The target is Polymer-forming cytoskeletal protein, from Alphaproteobacteria.

Target sequence: MSEITYISEELVMEGNLDSAGSSVVVAGRFKGELRAKDVLLEANSIFDGNLIADKVTLGGLVKGEVAANTLNVASSAKVEGNLKTNALSIDLGAEVSGSITRIS

Starting nanobody, numbered sequentially along the chain: EVQLLESGGGLVQAGDSLRLSCAASGRINSRLIIGWFRQAPGKEREFVAAILLIIDSTYYADSVKGRFTISRDNAKNTVYLQMNSLKPEDTAIYYCAALFLHGRVDPDKPDDWNYWGQGTQVTVSS

Folding the sequences together gives this model.
Amino acid sequence: MSEITYISEELVMEGNLDSAGSSVVVAGRFKGELRAKDVLLEANSIFDGNLIADKVTLGGLVKGEVAANTLNVASSAKVEGNLKTNALSIDLGAEVSGSITRIS
Amino acid sequence: EVQLLESGGGLVQAGDSLRLSCAASGRINSRLIIGWFRQAPGKEREFVAAILLIIDSTYYADSVKGRFTISRDNAKNTVYLQMNSLKPEDTAIYYCAALFLHGRVDPDKPDDWNYWGQGTQVTVSS
């Protein structure tokens, strides 16, 4: 199943979401494990947990662990935790507290 | 409120390449998905490719993977379908389509797509 998932601003989700073949765009709040091909956490999103994908863009409040081959941290992002990636871009204004390590 | 204008169709030989363009105008935002469907005579519209503009994520039907590439022009609201290694079975009317991302979207279902162009004919002779 290759559905594209949008978690709207009013939604609060907790659990495991696996969309390994497709994209997830999060505008609301998510707690738990998120697996996908590509993930965007929009500027007002709140994410708490583990995020695993090929490409990730962080734009909101992030707490926990993020693993991605390509990781972009937007200027609006506030990250507390561990980032694991092989290619990192951090925009001016982003706040990152924690570790940044290479996957491999 | 989204208008789509296709161009680039034509008659080519098997093995040739062709590039389709889709110019989008009207009320455009970053949550727009733009894609291509095609319809051969006597067949239903089938999904070809799509791009989710906000993260540049691309999706392809299995029948075109490795031969077709969808891309966008960063400076314009224009999406391209580069079609390589064309086969007679690629002959169809190609429609540009668009939808705004909301909830769960299955890109290969025509009913989920809200805006459609008028189509451009692609004919691949053997």
């Amino acid at each position: 199943m290759s559905e594209i998932t949008y978690i709207s601003e009013e939604l609060v989700m907790e659990g495991n979401l696996d969309s390994a073949g497709s994209s997830v765009v999060v505008a609301g709040r998510f707690k738990g494990e998120l697996r996908a091909k590509d993930v965007l956490l929009e500027a007002n999103s709140i994410f708490d947990g583990n995020l695993i994908a090929d490409k990730v863009t962080l734009g909101g409040l992030v707490k926990g662990e993020v693993a991605a081959n390509t990781l972009n941290v937007a200027s609006s992002a506030k990250v507390e935790g561990n980032l694991k990636t092989n290619a990192l871009s951090i925009d001016l204004g982003a706040e990152v507290s924690g570790s940044i390590t290479r996957i491999s | 409120e989204v208008q789509l204008l296709e161009s680039g169709g034509g008659l080519v030989q098997a093995g040739d390449s062709l590039r389709l363009s889709c110019a989008a105008s009207g009320r455009i935002n970053s949550r727009l998905i733009i894609g291509w469907f095609r319809q051969a005579p006597g067949k239903e519209r089938e999904f070809v490719a799509a791009i989710l503009l906000i993260i540049d994520s691309t999706y392809y039907a299995d029948s075109v993977k490795g031969r077709f590439t969808i891309s966008r022009d960063n400076a314009k609201n224009t999406v391209y379908l580069q079609m390589n290694s064309l086969k007679p079975e690629d002959t169809a009317i190609y429609y540009c389509a668009a939808l705004f991302l909301h909830g769960r979207v299955d890109p290969d279902k025509p009913d989920d797509w809200n805006y459609w162009g008028q189509g451009t004919q692609v004919t691949v002779s053997s």

The binding effects described here, like the structures behind them, were computed rather than measured.

The first design combined I55M in CDR2 with D108A in CDR3, and predicted affinity increased. I55 had rested against target L40 and made a backbone hydrogen bond to target K55. The longer, flexible methionine gave up that bond but lay across target D38, V39 and L40. A108 reached target M1, where the aspartate had had no steady partner. Either swap could have supplied the gain, and both entered the baseline, the best design so far.

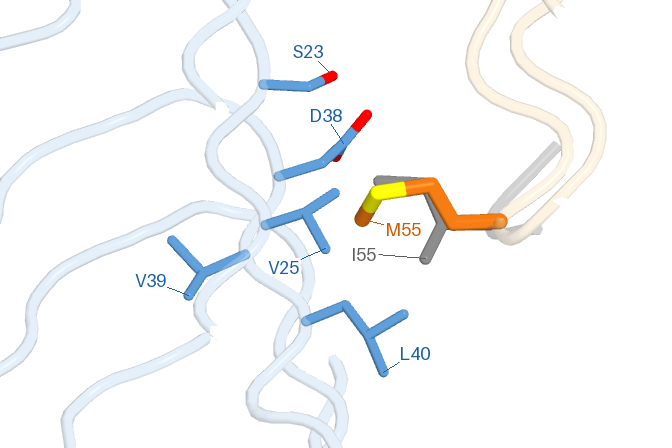
I55M beside target S23, V25, D38, V39 and L40, with the old side chain gray, the new one orange and target residues blue. The close-ups each come from a single predicted structure, whose polar contacts are dashed; a bond that most other predictions lack is treated as absent in the text.

W113Y, in CDR3, was predicted to strengthen binding. Neither aromatic ring made steady contact with the target, so the interface contacts did not explain the gain. The tyrosine was carried forward.

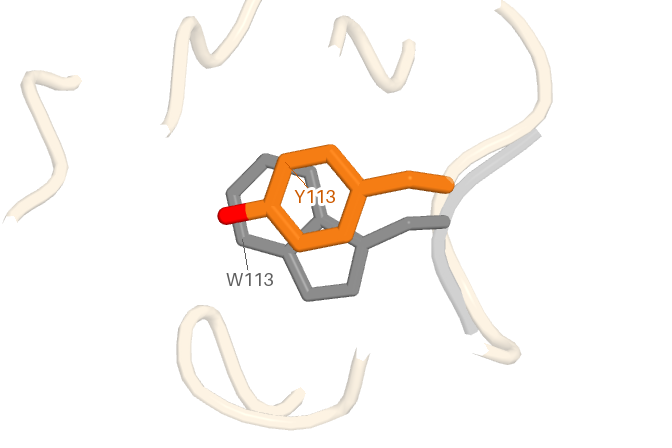
W113Y, with no target residue near enough to draw.

Three CDR3 swaps, L101K, G103I and D106E, had a strongly negative predicted effect. The binder could no longer be placed reliably on the target. In the baseline, L101 touched target I4, Y6 and V25, G103 paired its backbone with target Y6, and D106 lay against target M1. A charge in that hydrophobic patch, or a branched side chain crowding the backbone pairing, could have been responsible. None of the swaps was kept.

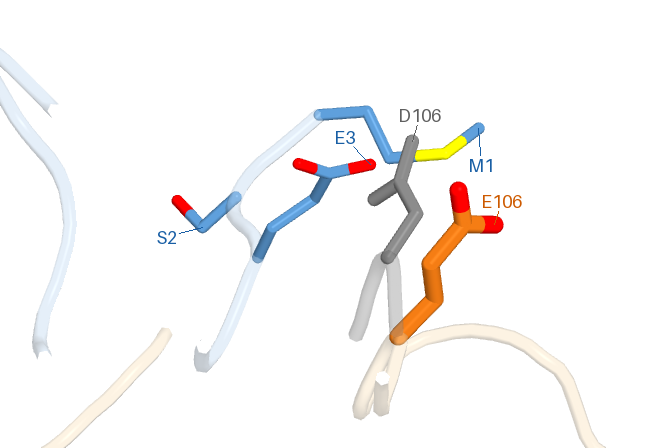
D106E near target M1, S2 and E3.

With Y59V in CDR2 and H102F in CDR3, predicted affinity decreased sharply. Y59 had contacted target M1 and I4 and hydrogen-bonded to target S23, whereas valine merely grazed M1. Binder position 102 lost only a faint touch on target Y6. The tyrosine therefore seemed the larger loss, although the swaps were not separated. The baseline stood.

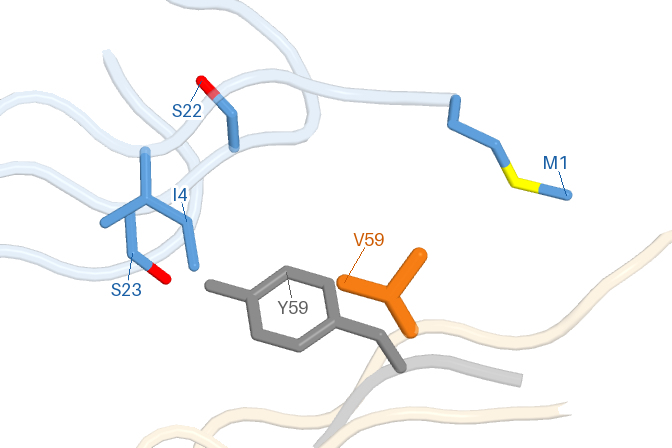
Y59V with target M1, I4, S22 and S23.

The next design joined L52H and I54L in CDR2 to V105F in CDR3, and was predicted to weaken binding greatly. It gave no dependable model of the complex and was dropped. L52 had sat at the edge of target I4, S23 and V25, I54 against target L40, and V105 backbone to backbone with target I4. A polar histidine or bulky phenylalanine may have fitted poorly around I4.

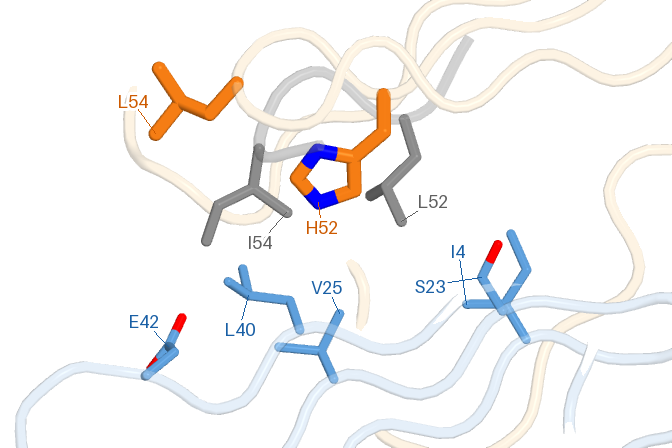
I54L and L52H laid onto the earlier design's pose, with target I4, S23, V25, L40 and E42.

L52F, I54F and R104M together lowered predicted affinity steeply, leaving the baseline unchanged. Again the binding arrangement was uncertain. Two large rings replaced aliphatic side chains near target I4 and L40, which may have crowded CDR2, while methionine removed the charge behind the salt bridge from R104 to target E3.

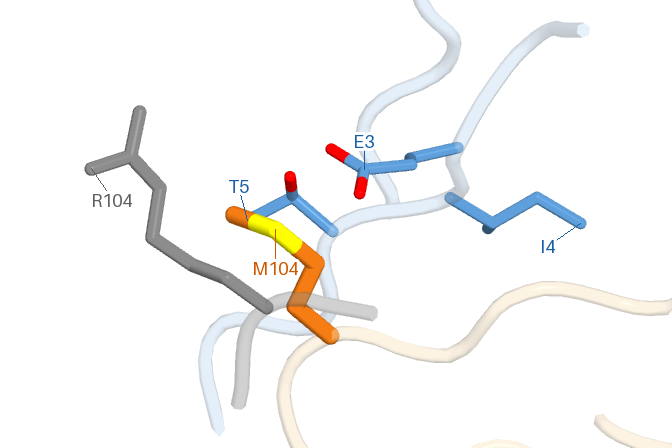
R104M alongside target E3, I4 and T5.

For R31K in CDR1, I54V in CDR2 and P107A in CDR3, the predicted effect was positive. K31 kept the packing against target Y6 and the salt bridge to target E42, though not the hydrogen bond to Y6. V54 still met target L40. A107 traded proline's contacts with target M1 and I4 for a backbone hydrogen bond with target S2. Unlike proline, alanine has a backbone NH and no ring restricting it, which may have helped extend the pairing along the target strand.

Elsewhere, binder I33 and L52 settled against target I4, binder Y59 shifted from target M1 to S2, and binder S57 lost its bond to target S23. No swap could be credited alone, and all three joined the baseline.

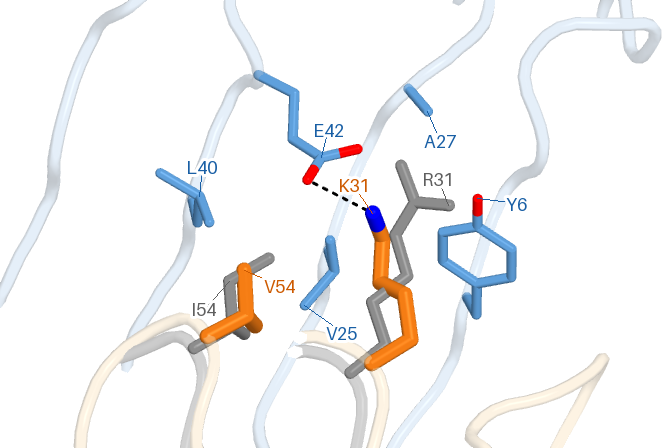
R31K and I54V with target Y6, V25, A27, L40 and E42.

Predicted affinity decreased with L101V and H102K, which were set aside. The shorter valine still touched target I4 and Y6 but no longer reached V25, and K102 found no steady partner. Binder K31 also lost its salt bridge to target E42. Leucine's extra reach may have mattered for covering the hydrophobic patch.

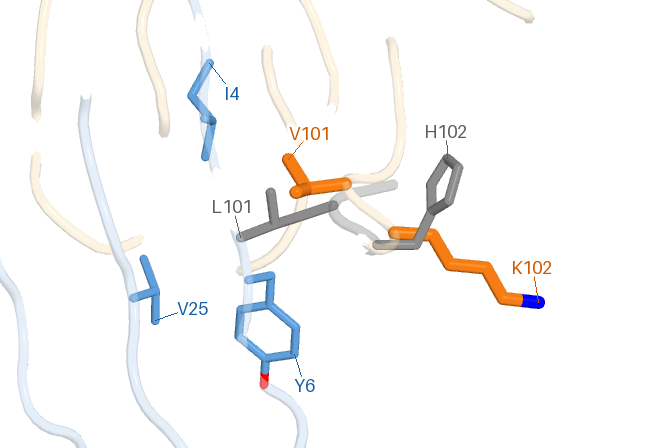
L101V and H102K near target I4, Y6 and V25.

R104T alone left predicted affinity about the same. The salt bridge to target E3 gave way to packing against E3 and a hydrogen bond to target T5. The charge pair thus appeared replaceable when other contacts took over. The baseline retained arginine.

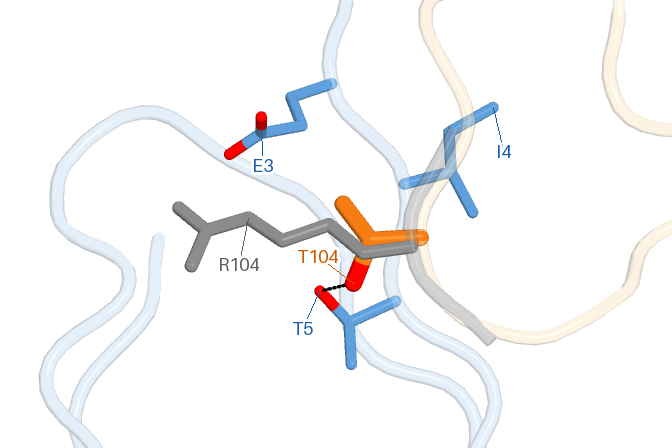
R104T beside target E3, I4 and T5.

Pairing Y59F with V105A was predicted to weaken binding substantially, and neither swap was retained. F59 still lay against target S2 and I4 but lacked the hydroxyl that had bonded to target S23. A105 kept its backbone bond with target I4 but lost the side-chain packing. Two small deletions each removed a contact, and their shares of the cost remained unknown.

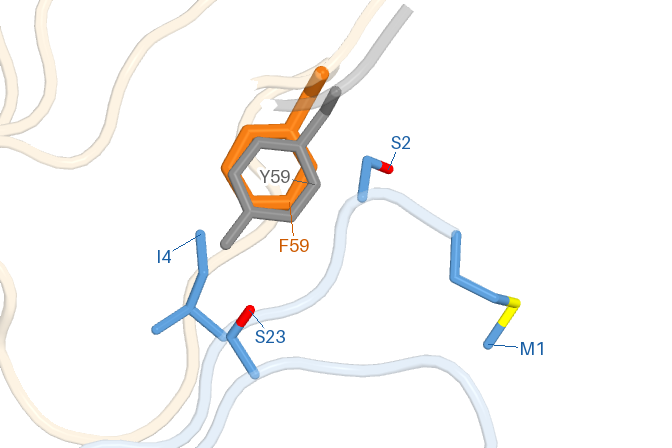
Y59F with target M1, S2, I4 and S23.

The single swap L101Y had a large negative predicted effect. Where leucine had spanned target I4, Y6 and V25, tyrosine contacted only Y6. Binder K31 lost its salt bridge to target E42, and new hydrogen bonds from binder K31 and M55 did not make up the difference. The patch seemed to suit a branched aliphatic group better than a flat, polar-tipped ring, and leucine stayed.

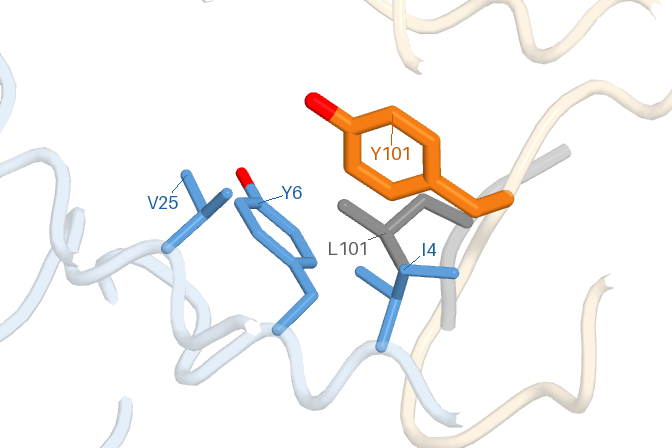
L101Y near target I4, Y6 and V25.

Introducing two tyrosines, S57Y and H102Y, reduced predicted affinity markedly. S57 had hydrogen-bonded to target D38, whereas Y57 leaned on target D38 and K55 without that bond. Y102 made no steady contact. A small hydrogen-bond donor may have suited the aspartate better, but every design that replaced H102 fared worse, so that swap could not be cleared. Both were discarded.

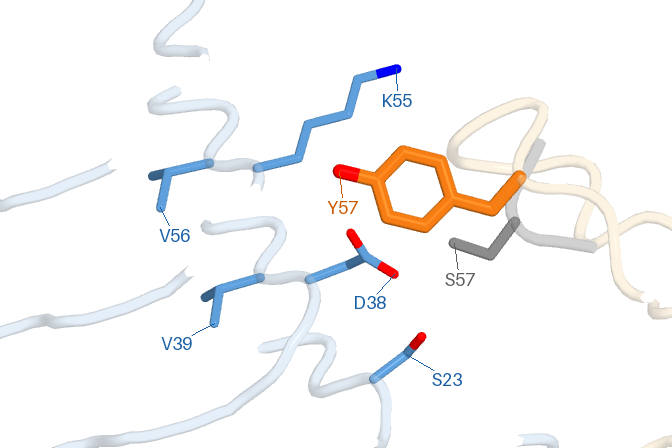
S57Y among target S23, D38, V39, K55 and V56.

A design carrying L52I, R104D and D106W fell far below the baseline in predicted affinity. I52 still touched target I4. D104 bonded to target T5, as threonine had, but put a negative charge beside target E3, making repulsion a plausible cost. W106 spread over target M1, S2 and E3, removing a similar charge conflict but also the hydrogen bond to S2. Binder L101 additionally lost contact with target V25.

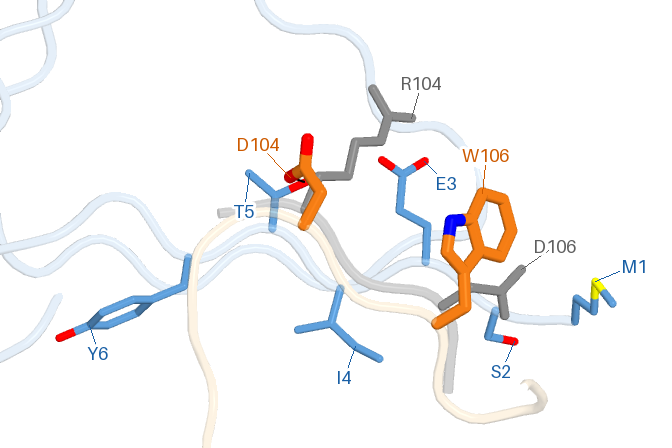
D106W and R104D along target M1 through Y6.

The predicted effect of V105I was roughly neutral. Isoleucine preserved both the backbone bond and the packing with target I4. Both side chains are hydrophobic, beta-branched and comfortable in strands, and the extra carbon apparently added little. Valine remained in the baseline.

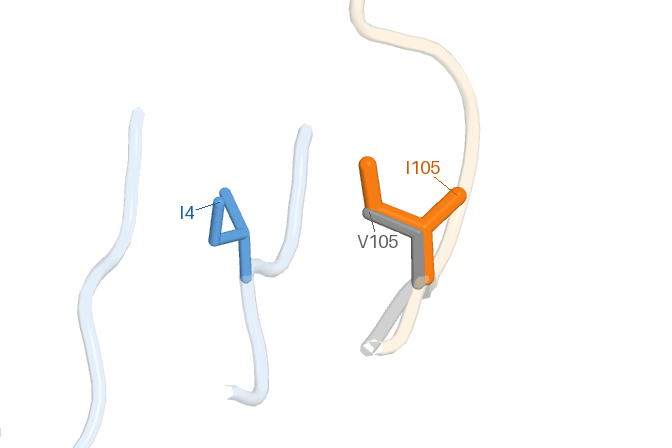
V105I next to target I4.

I33E in CDR1 and L52M in CDR2 were predicted to weaken binding severely and were not adopted. Methionine maintained contact with target I4, but E33 only brushed it, and binder L101 lost target V25. Replacing hydrophobic packing with a carboxylate was a likely cost, though the methionine may also have contributed.

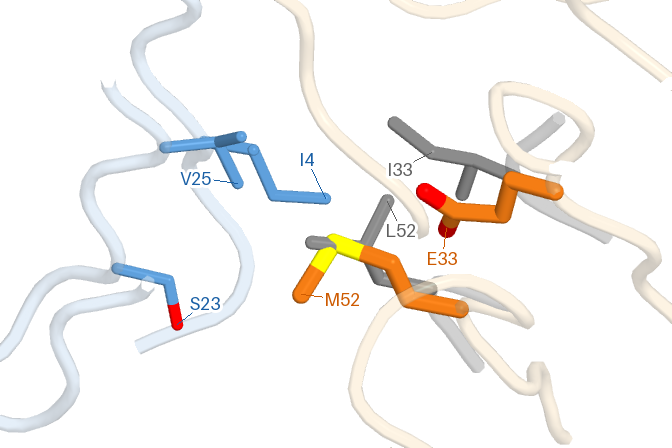
L52M and I33E with target I4, S23 and V25.

Predicted affinity dropped sharply with L52P, L101V and G103E, so the baseline held. No trustworthy placement of the binder emerged. Proline may have distorted CDR2 near target I4, valine had already fallen short of target V25 in another design, and glutamate replaced the glycine paired with target Y6. Their separate effects could not be resolved.

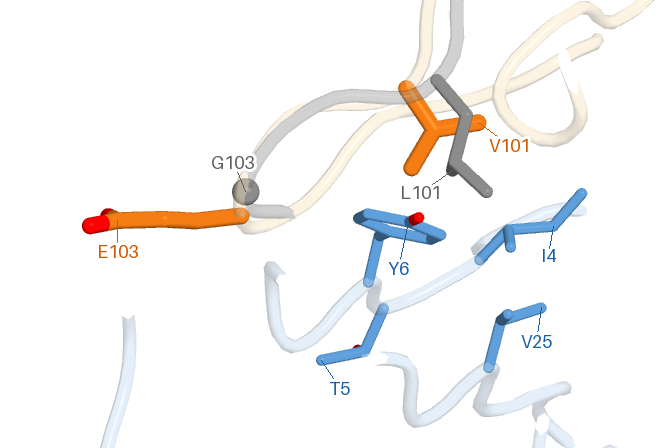
L101V and G103E near target I4, T5, Y6 and V25.

Combining L52F with R104G gave a strongly negative predicted effect, and neither was kept. The complex could not be modelled with confidence, as with the earlier design containing L52F. The ring may have been too large for leucine's place against target I4, while glycine removed the side chain bridging to target E3 and may have loosened CDR3.

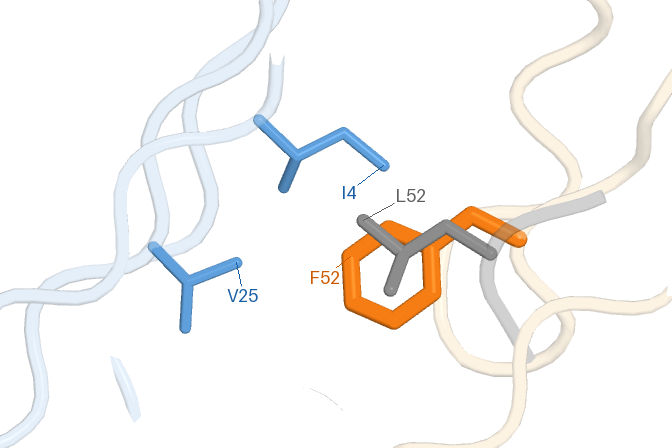
L52F beside target I4 and V25.

The best design overall carried R31K, I54V, I55M, P107A, D108A and W113Y. Its predicted binding was far better than that of the starting nanobody, and its interface was modelled with confidence.

Final sequence: EVQLLESGGGLVQAGDSLRLSCAASGRINSKLIIGWFRQAPGKEREFVAAILLVMDSTYYADSVKGRFTISRDNAKNTVYLQMNSLKPEDTAIYYCAALFLHGRVDAAKPDDYNYWGQGTQVTVSS

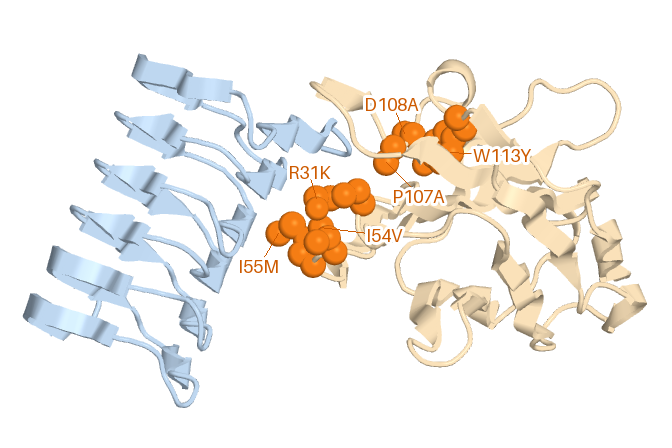
The final complex, with the target pale blue, the binder pale orange and side chains that differ from the start as orange spheres.

Taken together, the predictions favored a binder whose CDR3 backbone ran along the target's N-terminal segment, with binder G103, V105 and A107 bonding to target Y6, I4 and S2 respectively. Around this pairing they favored medium-sized aliphatic side chains: leucine at 101 across target I4, Y6 and V25, and I33, L52 and valine or isoleucine at 105 against target I4. Binder V54 and M55 covered a second patch around target L40.

The favored polar contacts joined binder Y59 to target S23, binder S57 to target D38, and a positive residue at binder position 31 to target E42. Binder position 104 accepted arginine or threonine. The clearest thing to avoid was tyrosine at 101. On the less direct evidence of combined swaps, the predictions also disfavored charges in the hydrophobic patch, rings at 52 or 57, replacing G103 or H102, losing the hydroxyl at 59, shrinking 105, and an acidic residue at 104 beside target E3.